# Substitutions in a minibinder against PerR

The target was the peroxide-responsive repressor PerR from Actinomycetota.

Target sequence: MDASDELDRTLRASGHRVTRPRRAVWRALRRGRGHRTVEEIAASVAAAGDEVDTASLYRTLALFEDLGIARVSRLGDRDAGRWELAHPDEHFHLVCQQCGDVDHHVGTLVAQIREHLDRGHGFAVEQVELVVTGRCTACQHTVAS

Starting binder sequence: RNFSSEDRRRLERRIQRSVSLALDAMAAILRRRRRSFGSHLFIRVDVERETIWIFDGGLVERFRLQ

All structures and effects on binding described here were computational predictions, not measurements.

## Trial 1: His40 to Arg

His40, on the binder's first strand, lay against the target's Gln127 and Glu129. Replacing it with arginine left predicted binding essentially unchanged, and the starting design remained the incumbent. Arg40 hydrogen-bonded to Gln127 but gave up the contact with Glu129, so one polar arrangement may simply have replaced another.

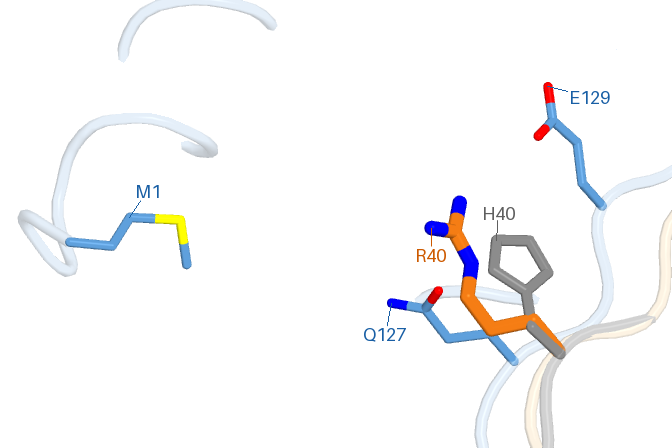
His40 to Arg near target Gln127 and Glu129, with the old side chain in gray, the new one in orange and the target's residues in blue. In every panel, a dashed line is a polar contact in that particular model; only those that persist from model to model count as bonds in the text.

## Trial 2: Gln16 to Trp and Val45 to Ile

Gln16, in the binder's first helix, touched target Leu109 and Gln112. Binder Val45 rested on target Val132 and made backbone hydrogen bonds with Val131 and Thr133. With both substituted, the modelled interaction was about as strong as before, and the incumbent stayed. Trp16 extended its reach to target Ile113 and His116, while Ile45 kept the backbone bonds and added target Leu130. Both larger side chains fitted, but covering more surface brought no evident gain.

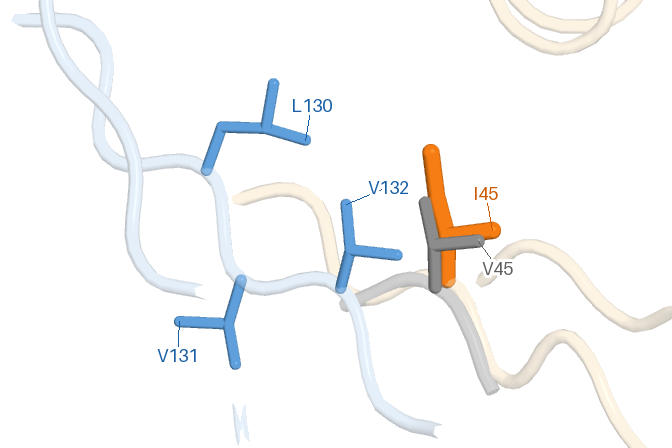
Val45 to Ile beside target Leu130, Val131 and Val132.

## Trial 3: Glu12 to Asn and Ile43 to Thr

The binder's helical Glu12 hydrogen-bonded to target His105. On the binder's strand, Ile43 contacted target Ile113 and Leu130 and paired its backbone with Glu129 and Val131. The double substitution was predicted to diminish binding and was discarded.

Asn12 lost the hydrogen bond and only grazed target Leu109, and binder Arg8 no longer lay against His105. Thr43 kept the backbone pairing and Leu130 but lost Ile113. Either the weakened hold on His105 or a hydroxyl among hydrophobic side chains could have been responsible.

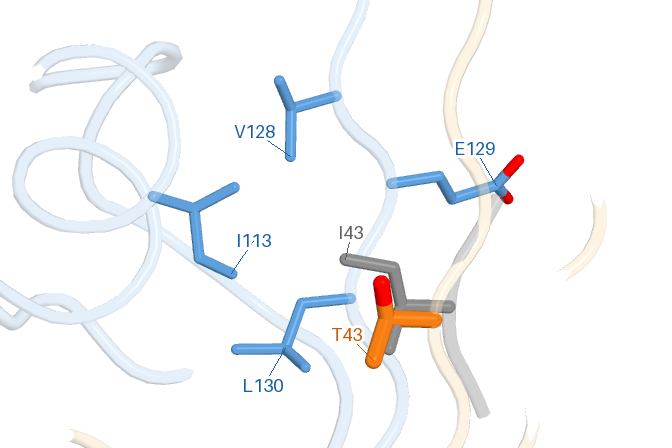
Ile43 to Thr among target Ile113, Val128, Glu129 and Leu130.

## Trial 4: Gly38 to Ala and Phe42 to Arg

Gly38, in a binder loop, only brushed target Phe123, while Phe42 on the following strand lay across target Glu129 and Val131. Substituting both made no appreciable difference to predicted binding, so neither change was kept. Ala38 remained marginal, near target Phe123 and Val125. Arg42 formed a salt bridge with Glu129 but left Val131, plausibly an even trade of nonpolar contact for charge pairing.

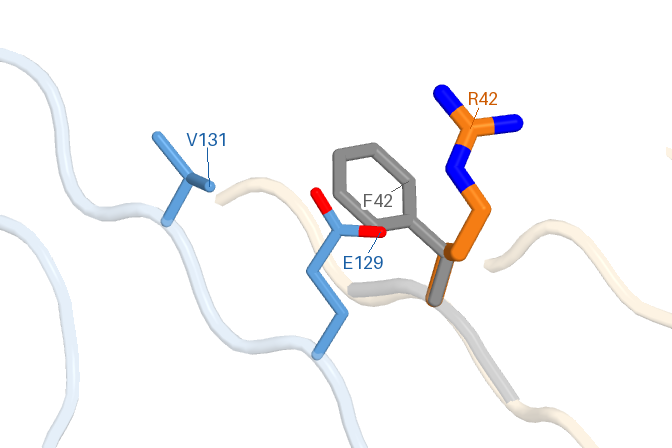
Phe42 to Arg opposite target Glu129 and Val131.

## Trial 5: Leu23 to Asn

Leu23 projected from the binder's first helix onto His116 and Leu117 of a target helix. Asparagine here was predicted to destabilize the complex severely, and the incumbent stood. The variant could not be placed on the target with confidence, so its contacts could not be read. Asparagine is similar to leucine in size but polar and less favorable in helices, which suggested that this site depended on a nonpolar side chain.

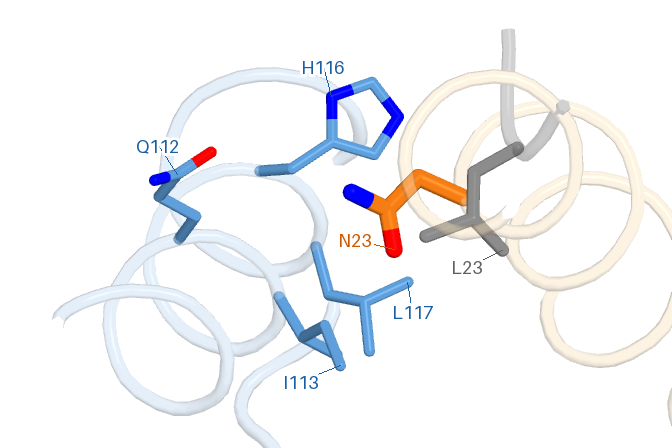
Leu23 to Asn, shown with target Gln112, Ile113, His116 and Leu117.

## Trial 6: Leu41 to Ile

Binder Leu41 held the target's Gln127 and Glu129 through backbone hydrogen bonds between strands. The isoleucine variant was neither a better nor a poorer predicted binder and was not adopted. Ile41 preserved those bonds and added a contact with target Val125. The main chain probably did most of the work here, and a β-branched residue is comfortable in a strand.

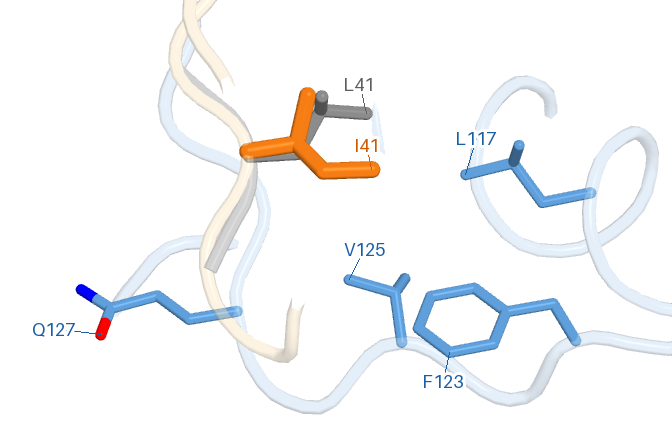
Leu41 to Ile near target Leu117, Phe123, Val125 and Gln127.

## Trial 7: Ile15 to Asn

From the binder's first helix, Ile15 reached both Leu109 on a target helix and Val132 on a target strand. The modelled interaction got weaker with asparagine, and isoleucine was retained. Asn15 scarcely reached either partner. Binder Glu12 gained a hydrogen bond to the backbone of target Thr108, and binder Leu23 met target Ile113, but these apparently could not make up for putting an amide in a hydrophobic patch.

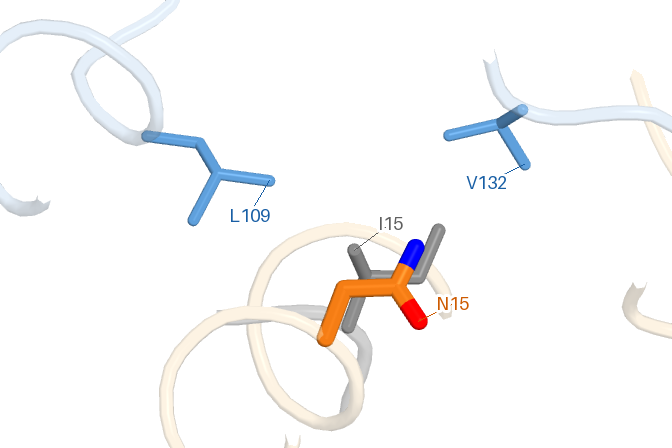
Ile15 to Asn facing target Leu109 and Val132.

## Trial 8: Leu23 to Phe and Ile43 to Val

Binder Leu23 sat against target His116 and Leu117, and binder Ile43 against target Ile113 and Leu130. Enlarging the first while trimming the second left the predicted stability of the complex about level, and the incumbent was unchanged.

Val43 kept its backbone bonds and Leu130 but lost Ile113, which Phe23 now touched along with Leu117. The ring may have covered what valine vacated, although neither substitution was tested alone. Both positions stayed hydrophobic, in contrast to the earlier asparagine and threonine variants.

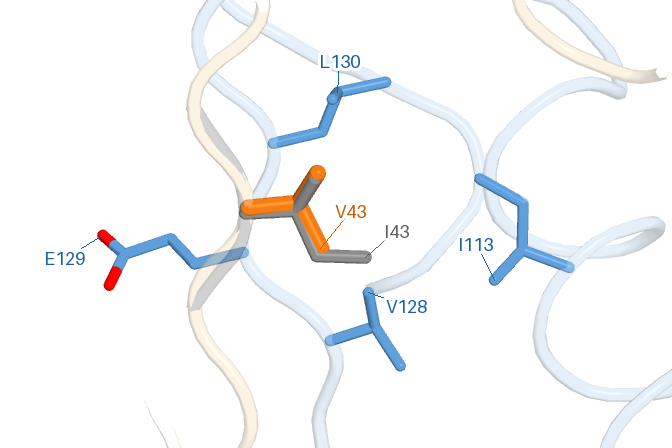
Ile43 to Val among target Ile113, Val128, Glu129 and Leu130.

## Trial 9: Ser20 to Pro

Ser20, in the binder's first helix, leaned on target His116 and hydrogen-bonded to it through the backbone. Proline was predicted to boost binding, and this variant became the incumbent.

Pro20 kept both interactions with His116. Elsewhere, binder Asn2 gained contact with target Asp103, and binder Ser36 with target Phe123. The local contacts did not explain the improvement. Proline usually disturbs a helix, so a small change in helix shape may have seated the binder better, but that remained conjecture.

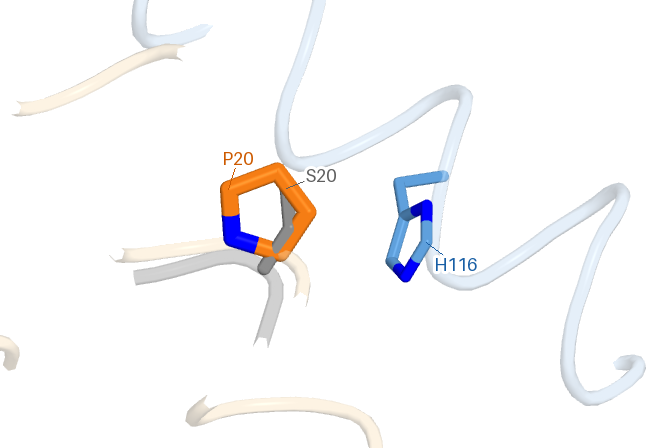
Ser20 to Pro against target His116.

## Trial 10: Ala27 to Thr

Further along the same binder helix, Ala27 touched target His121. Predicted binding held steady with threonine, which was not carried forward. Thr27 reached target Phe123 as well as His121, and binder Arg31 hydrogen-bonded to the His121 backbone. There seemed to be room for a slightly larger residue, but little reward for filling it.

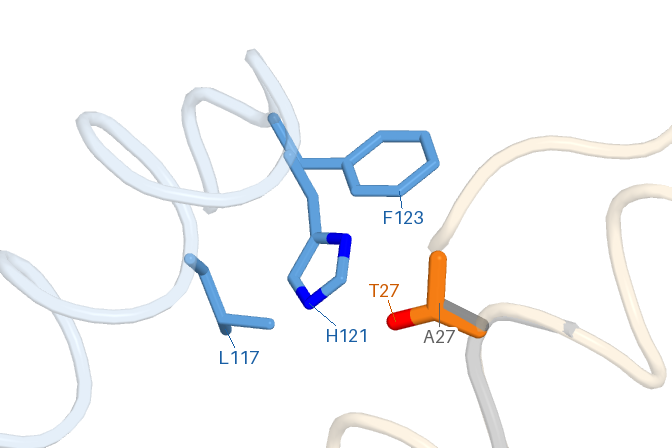
Ala27 to Thr near target Leu117, His121 and Phe123.

## Trial 11: Asp46 to Tyr

Asp46, on the binder's first strand, hydrogen-bonded to target Gln97. Tyrosine gave a comparable predicted binder, leaving the incumbent in place. Tyr46 lay against target Thr133, and binder Glu48 took over the bond to Gln97, while binder Val45 lost one of its hydrogen bonds to Thr133. The gains and losses may have cancelled.

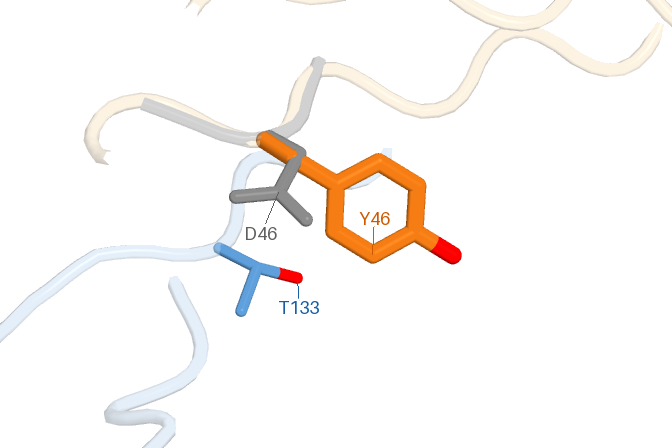
Asp46 to Tyr beside target Thr133, with the old binder overlaid on the new pose.

## Trial 12: Gln16 to Glu and Ser36 to Val

In the incumbent, Gln16 contacted target Leu109 and Gln112 and hydrogen-bonded to the latter, while the loop residue Ser36 touched target Phe123. The modelled interaction got neither stronger nor weaker with the pair, and both were dropped. Glu16 and Val36 reproduced their predecessors' contacts. Glutamate has nearly the shape of glutamine and can also accept a hydrogen bond, which probably made the exchange easy.

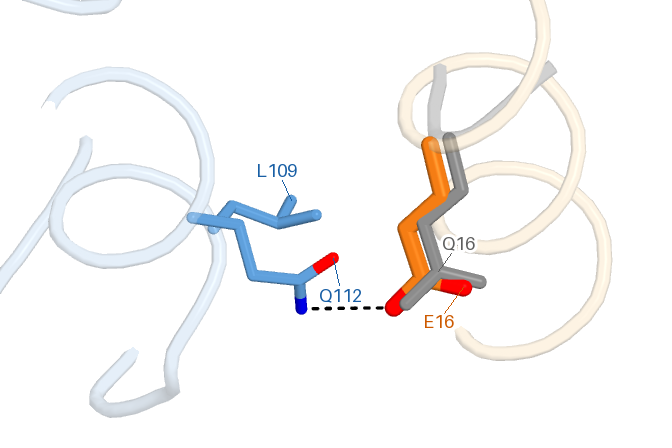
Gln16 to Glu beside target Leu109 and Gln112, with the old binder overlaid on the new pose.

## Trial 13: Ser39 to Pro and Phe42 to Arg

Ser39, just before the binder's strand, rested on target Glu126 and shared backbone hydrogen bonds with Glu126 and Gln127. Binder Phe42 lay over target Glu129 and Val131. Together the substitutions had no clear effect on predicted binding, and the incumbent remained. Pro39 maintained the backbone bonding, and Arg42 again exchanged the Val131 contact for a salt bridge with Glu129. Keeping the strand pairing intact seemed to matter more than either side chain.

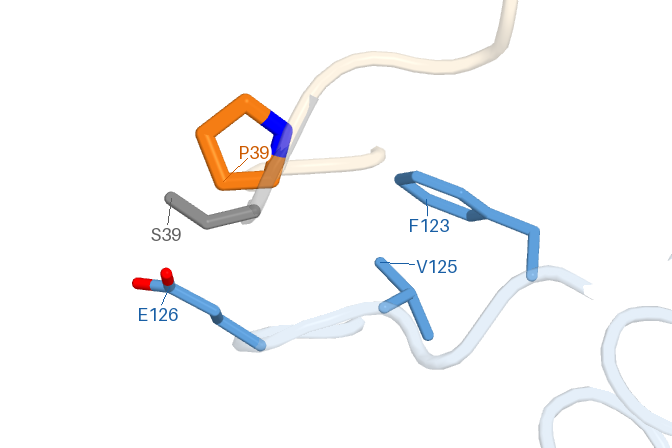
Ser39 to Pro near target Phe123, Val125 and Glu126.

## Trial 14: Ser4 to Phe and Arg9 to Asp

Ser4, in the binder's N-terminal loop, made a backbone hydrogen bond to target Thr137. Arg9, in the binder's first helix, had no persistent target contact. This pair was predicted to stabilize the complex, and both substitutions joined Pro20 in the new incumbent.

Phe4 settled against target Leu94, Val95 and the stretch from Val132 to Arg135. Its binder neighbor Phe3 left target Arg135 and gained Asp101, Val102 and Asp103, while binder Arg8 lost contact with target Leu94. Asp9 stayed clear of the target. Burying an aromatic ring against these largely nonpolar strand residues was the likelier explanation, but the charge reversal could also have contributed, since the two were not separated.

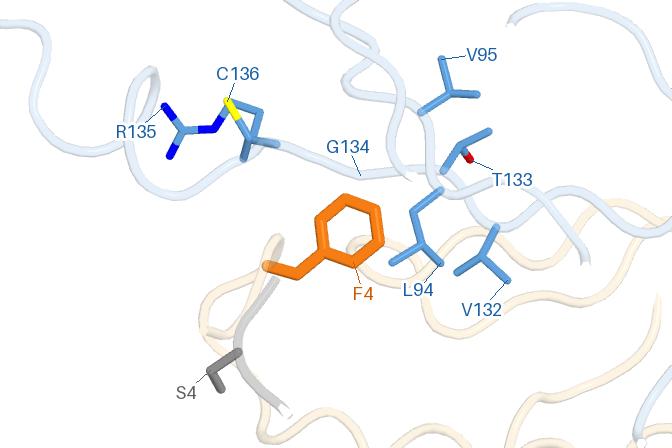
Ser4 to Phe among target Leu94, Val95 and Val132 through Cys136, with the old binder overlaid on the new pose.

## Trial 15: Gly38 to Ala

Binder Gly38 now made only glancing contact with target Val125. Alanine, tried alone this time, left predicted binding where it was and was not retained. Ala38 was equally peripheral, so its methyl group presumably had little to engage.

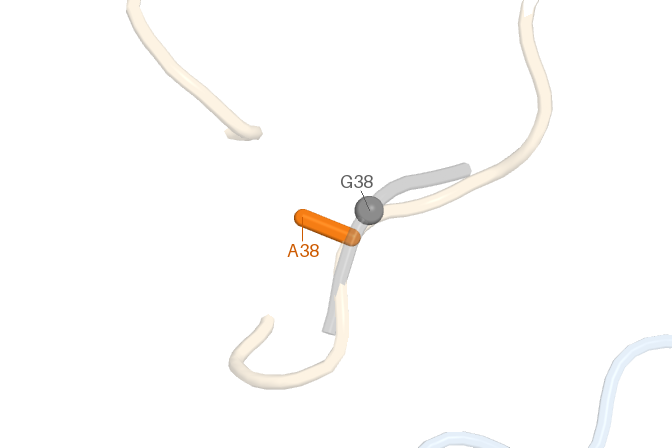
Gly38 to Ala, with no target residue close enough to be drawn.

## Trial 16: Arg8 to Gln

Arg8, in the binder's first helix, formed a salt bridge with target Asp103 and both touched and hydrogen-bonded to target His105. The glutamine variant was about as good a predicted binder, and the incumbent kept its arginine. Gln8 preserved the His105 interactions without the salt bridge. That charge pair therefore appeared dispensable, as solvent-exposed ones often are.

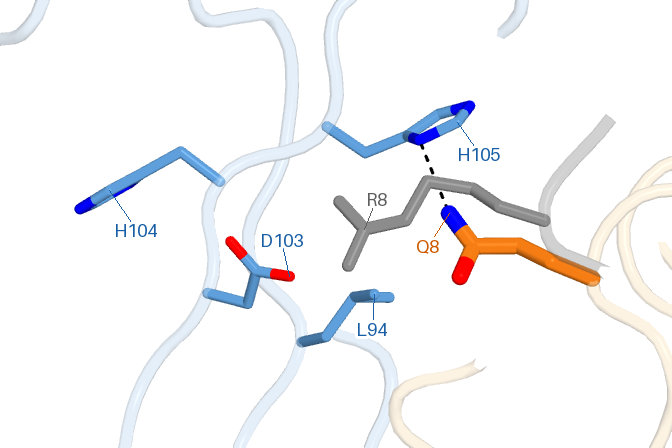
Arg8 to Gln near target Leu94, Asp103, His104 and His105.

## Trial 17: Leu23 to Tyr

Binder Leu23 still rested on target His116 and Leu117. Tyrosine made a poorer predicted binder and was rejected. Tyr23 touched Leu117 and His121 of the target, leaving His116. Despite new hydrogen bonds elsewhere, binder Pro20 lost its bond to His116, and binder Phe37 lost contact with Leu117.

Phenylalanine had been tolerated here, so ring size alone was an unconvincing explanation, and the hydroxyl may have been unwelcome, like the amide of asparagine. However, phenylalanine had come with the smaller Val43 and an earlier incumbent, so crowding could not be excluded.

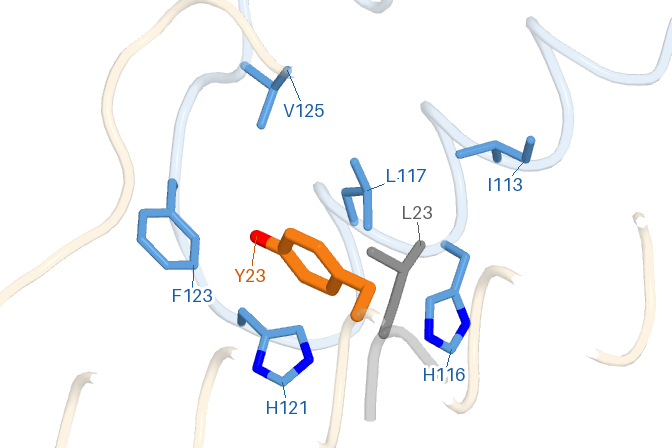
Leu23 to Tyr among target Ile113, His116, Leu117, His121, Phe123 and Val125.

## Trial 18: Ile15 to Leu and Val45 to Ile

Binder Ile15 contacted target Leu109, while binder Val45 lay on target Val132 and paired its backbone with Val131 and Thr133. The modelled interaction was much the same after both substitutions, and the incumbent held. Leu15 kept Leu109, and Ile45 again added target Leu130. Set beside the asparagine result, this suggested that position 15 needed hydrophobic character more than a particular branching pattern.

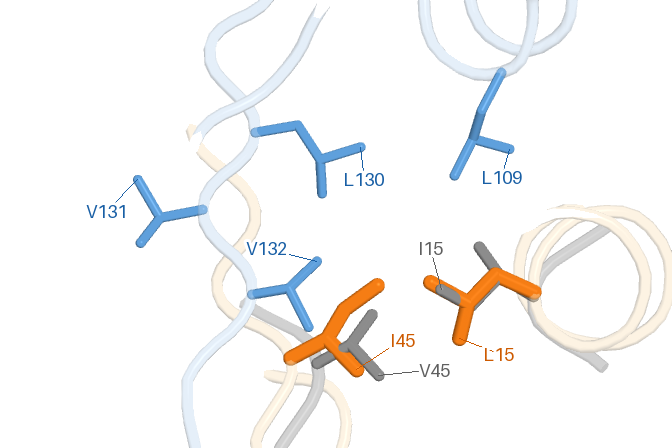
Val45 to Ile and Ile15 to Leu, with target Leu109, Leu130, Val131 and Val132.

## Trial 19: Leu11 to Phe

Leu11, in the binder's first helix, only skimmed target Val132. Phenylalanine was predicted to diminish binding, so leucine stayed. Phe11 made firmer contact with Val132, as did binder Ile15. However, binder Phe4 lost target Val95 and Val132, and binder Phe3 lost its backbone hydrogen bond with target Thr137. The new ring probably competed with Phe4 for the same surface and loosened the N-terminal loop.

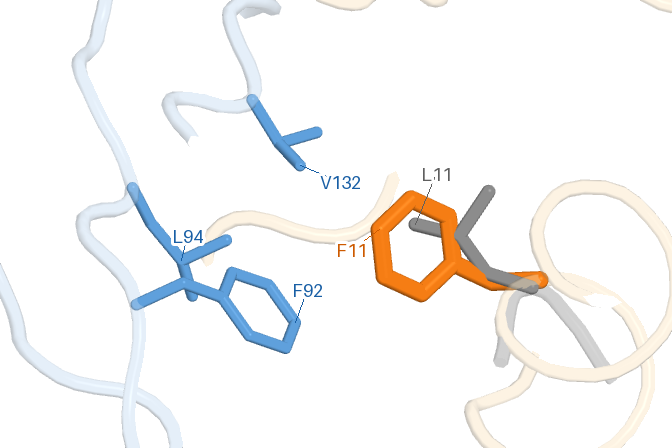
Leu11 to Phe near target Phe92, Leu94 and Val132.

## The final design

The best design came from trial 14 and differed from the start by Ser4 to Phe, Arg9 to Asp and Ser20 to Pro. It was a better predicted binder than the starting design, with a confidently modelled interface.

Final binder sequence: RNFFSEDRDRLERRIQRSVPLALDAMAAILRRRRRSFGSHLFIRVDVERETIWIFDGGLVERFRLQ

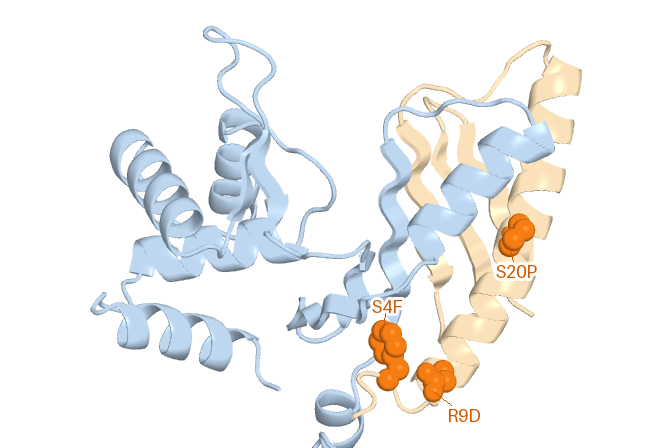
The whole final complex, with the target in pale blue, the binder in pale orange and the side chains that differ from the start as orange spheres.

## What the predictions favored against PerR

The favored binder paired its backbone, through residues 39, 41, 43, 45 and 47, with the target's Glu126 to Thr133. Side chains along this stretch were fairly forgiving. Position 42 accepted phenylalanine or arginine, and position 45 valine or isoleucine. Position 43, facing target Ile113 and Leu130, was best kept aliphatic, although the evidence came only from paired substitutions.

On the binder's helix, the predictions favored isoleucine or leucine at 15 against target Leu109, and a nonpolar residue such as leucine at 23 against target His116 and Leu117. Proline was preferred to serine at 20, for reasons that stayed unclear. Binder Glu12 and Asp24 supplied hydrogen bonds to the target's histidines, with His105 partnering the first and His116 and His121 the second, though neither was changed alone. At the binder's N-terminus, the favored arrangement laid Phe3 and Phe4 over the target's Leu94 and Val95 region, with Phe4 tested only alongside Asp9.

The predictions argued against asparagine at binder positions 15 and 23, tyrosine at 23, Asn12 combined with Thr43, and a ring at 11 beside Phe4. Extra contacts and peripheral salt bridges seldom changed predicted binding, and the best design was one that kept the strand pairing and covered the target's hydrophobic patches without crowding them.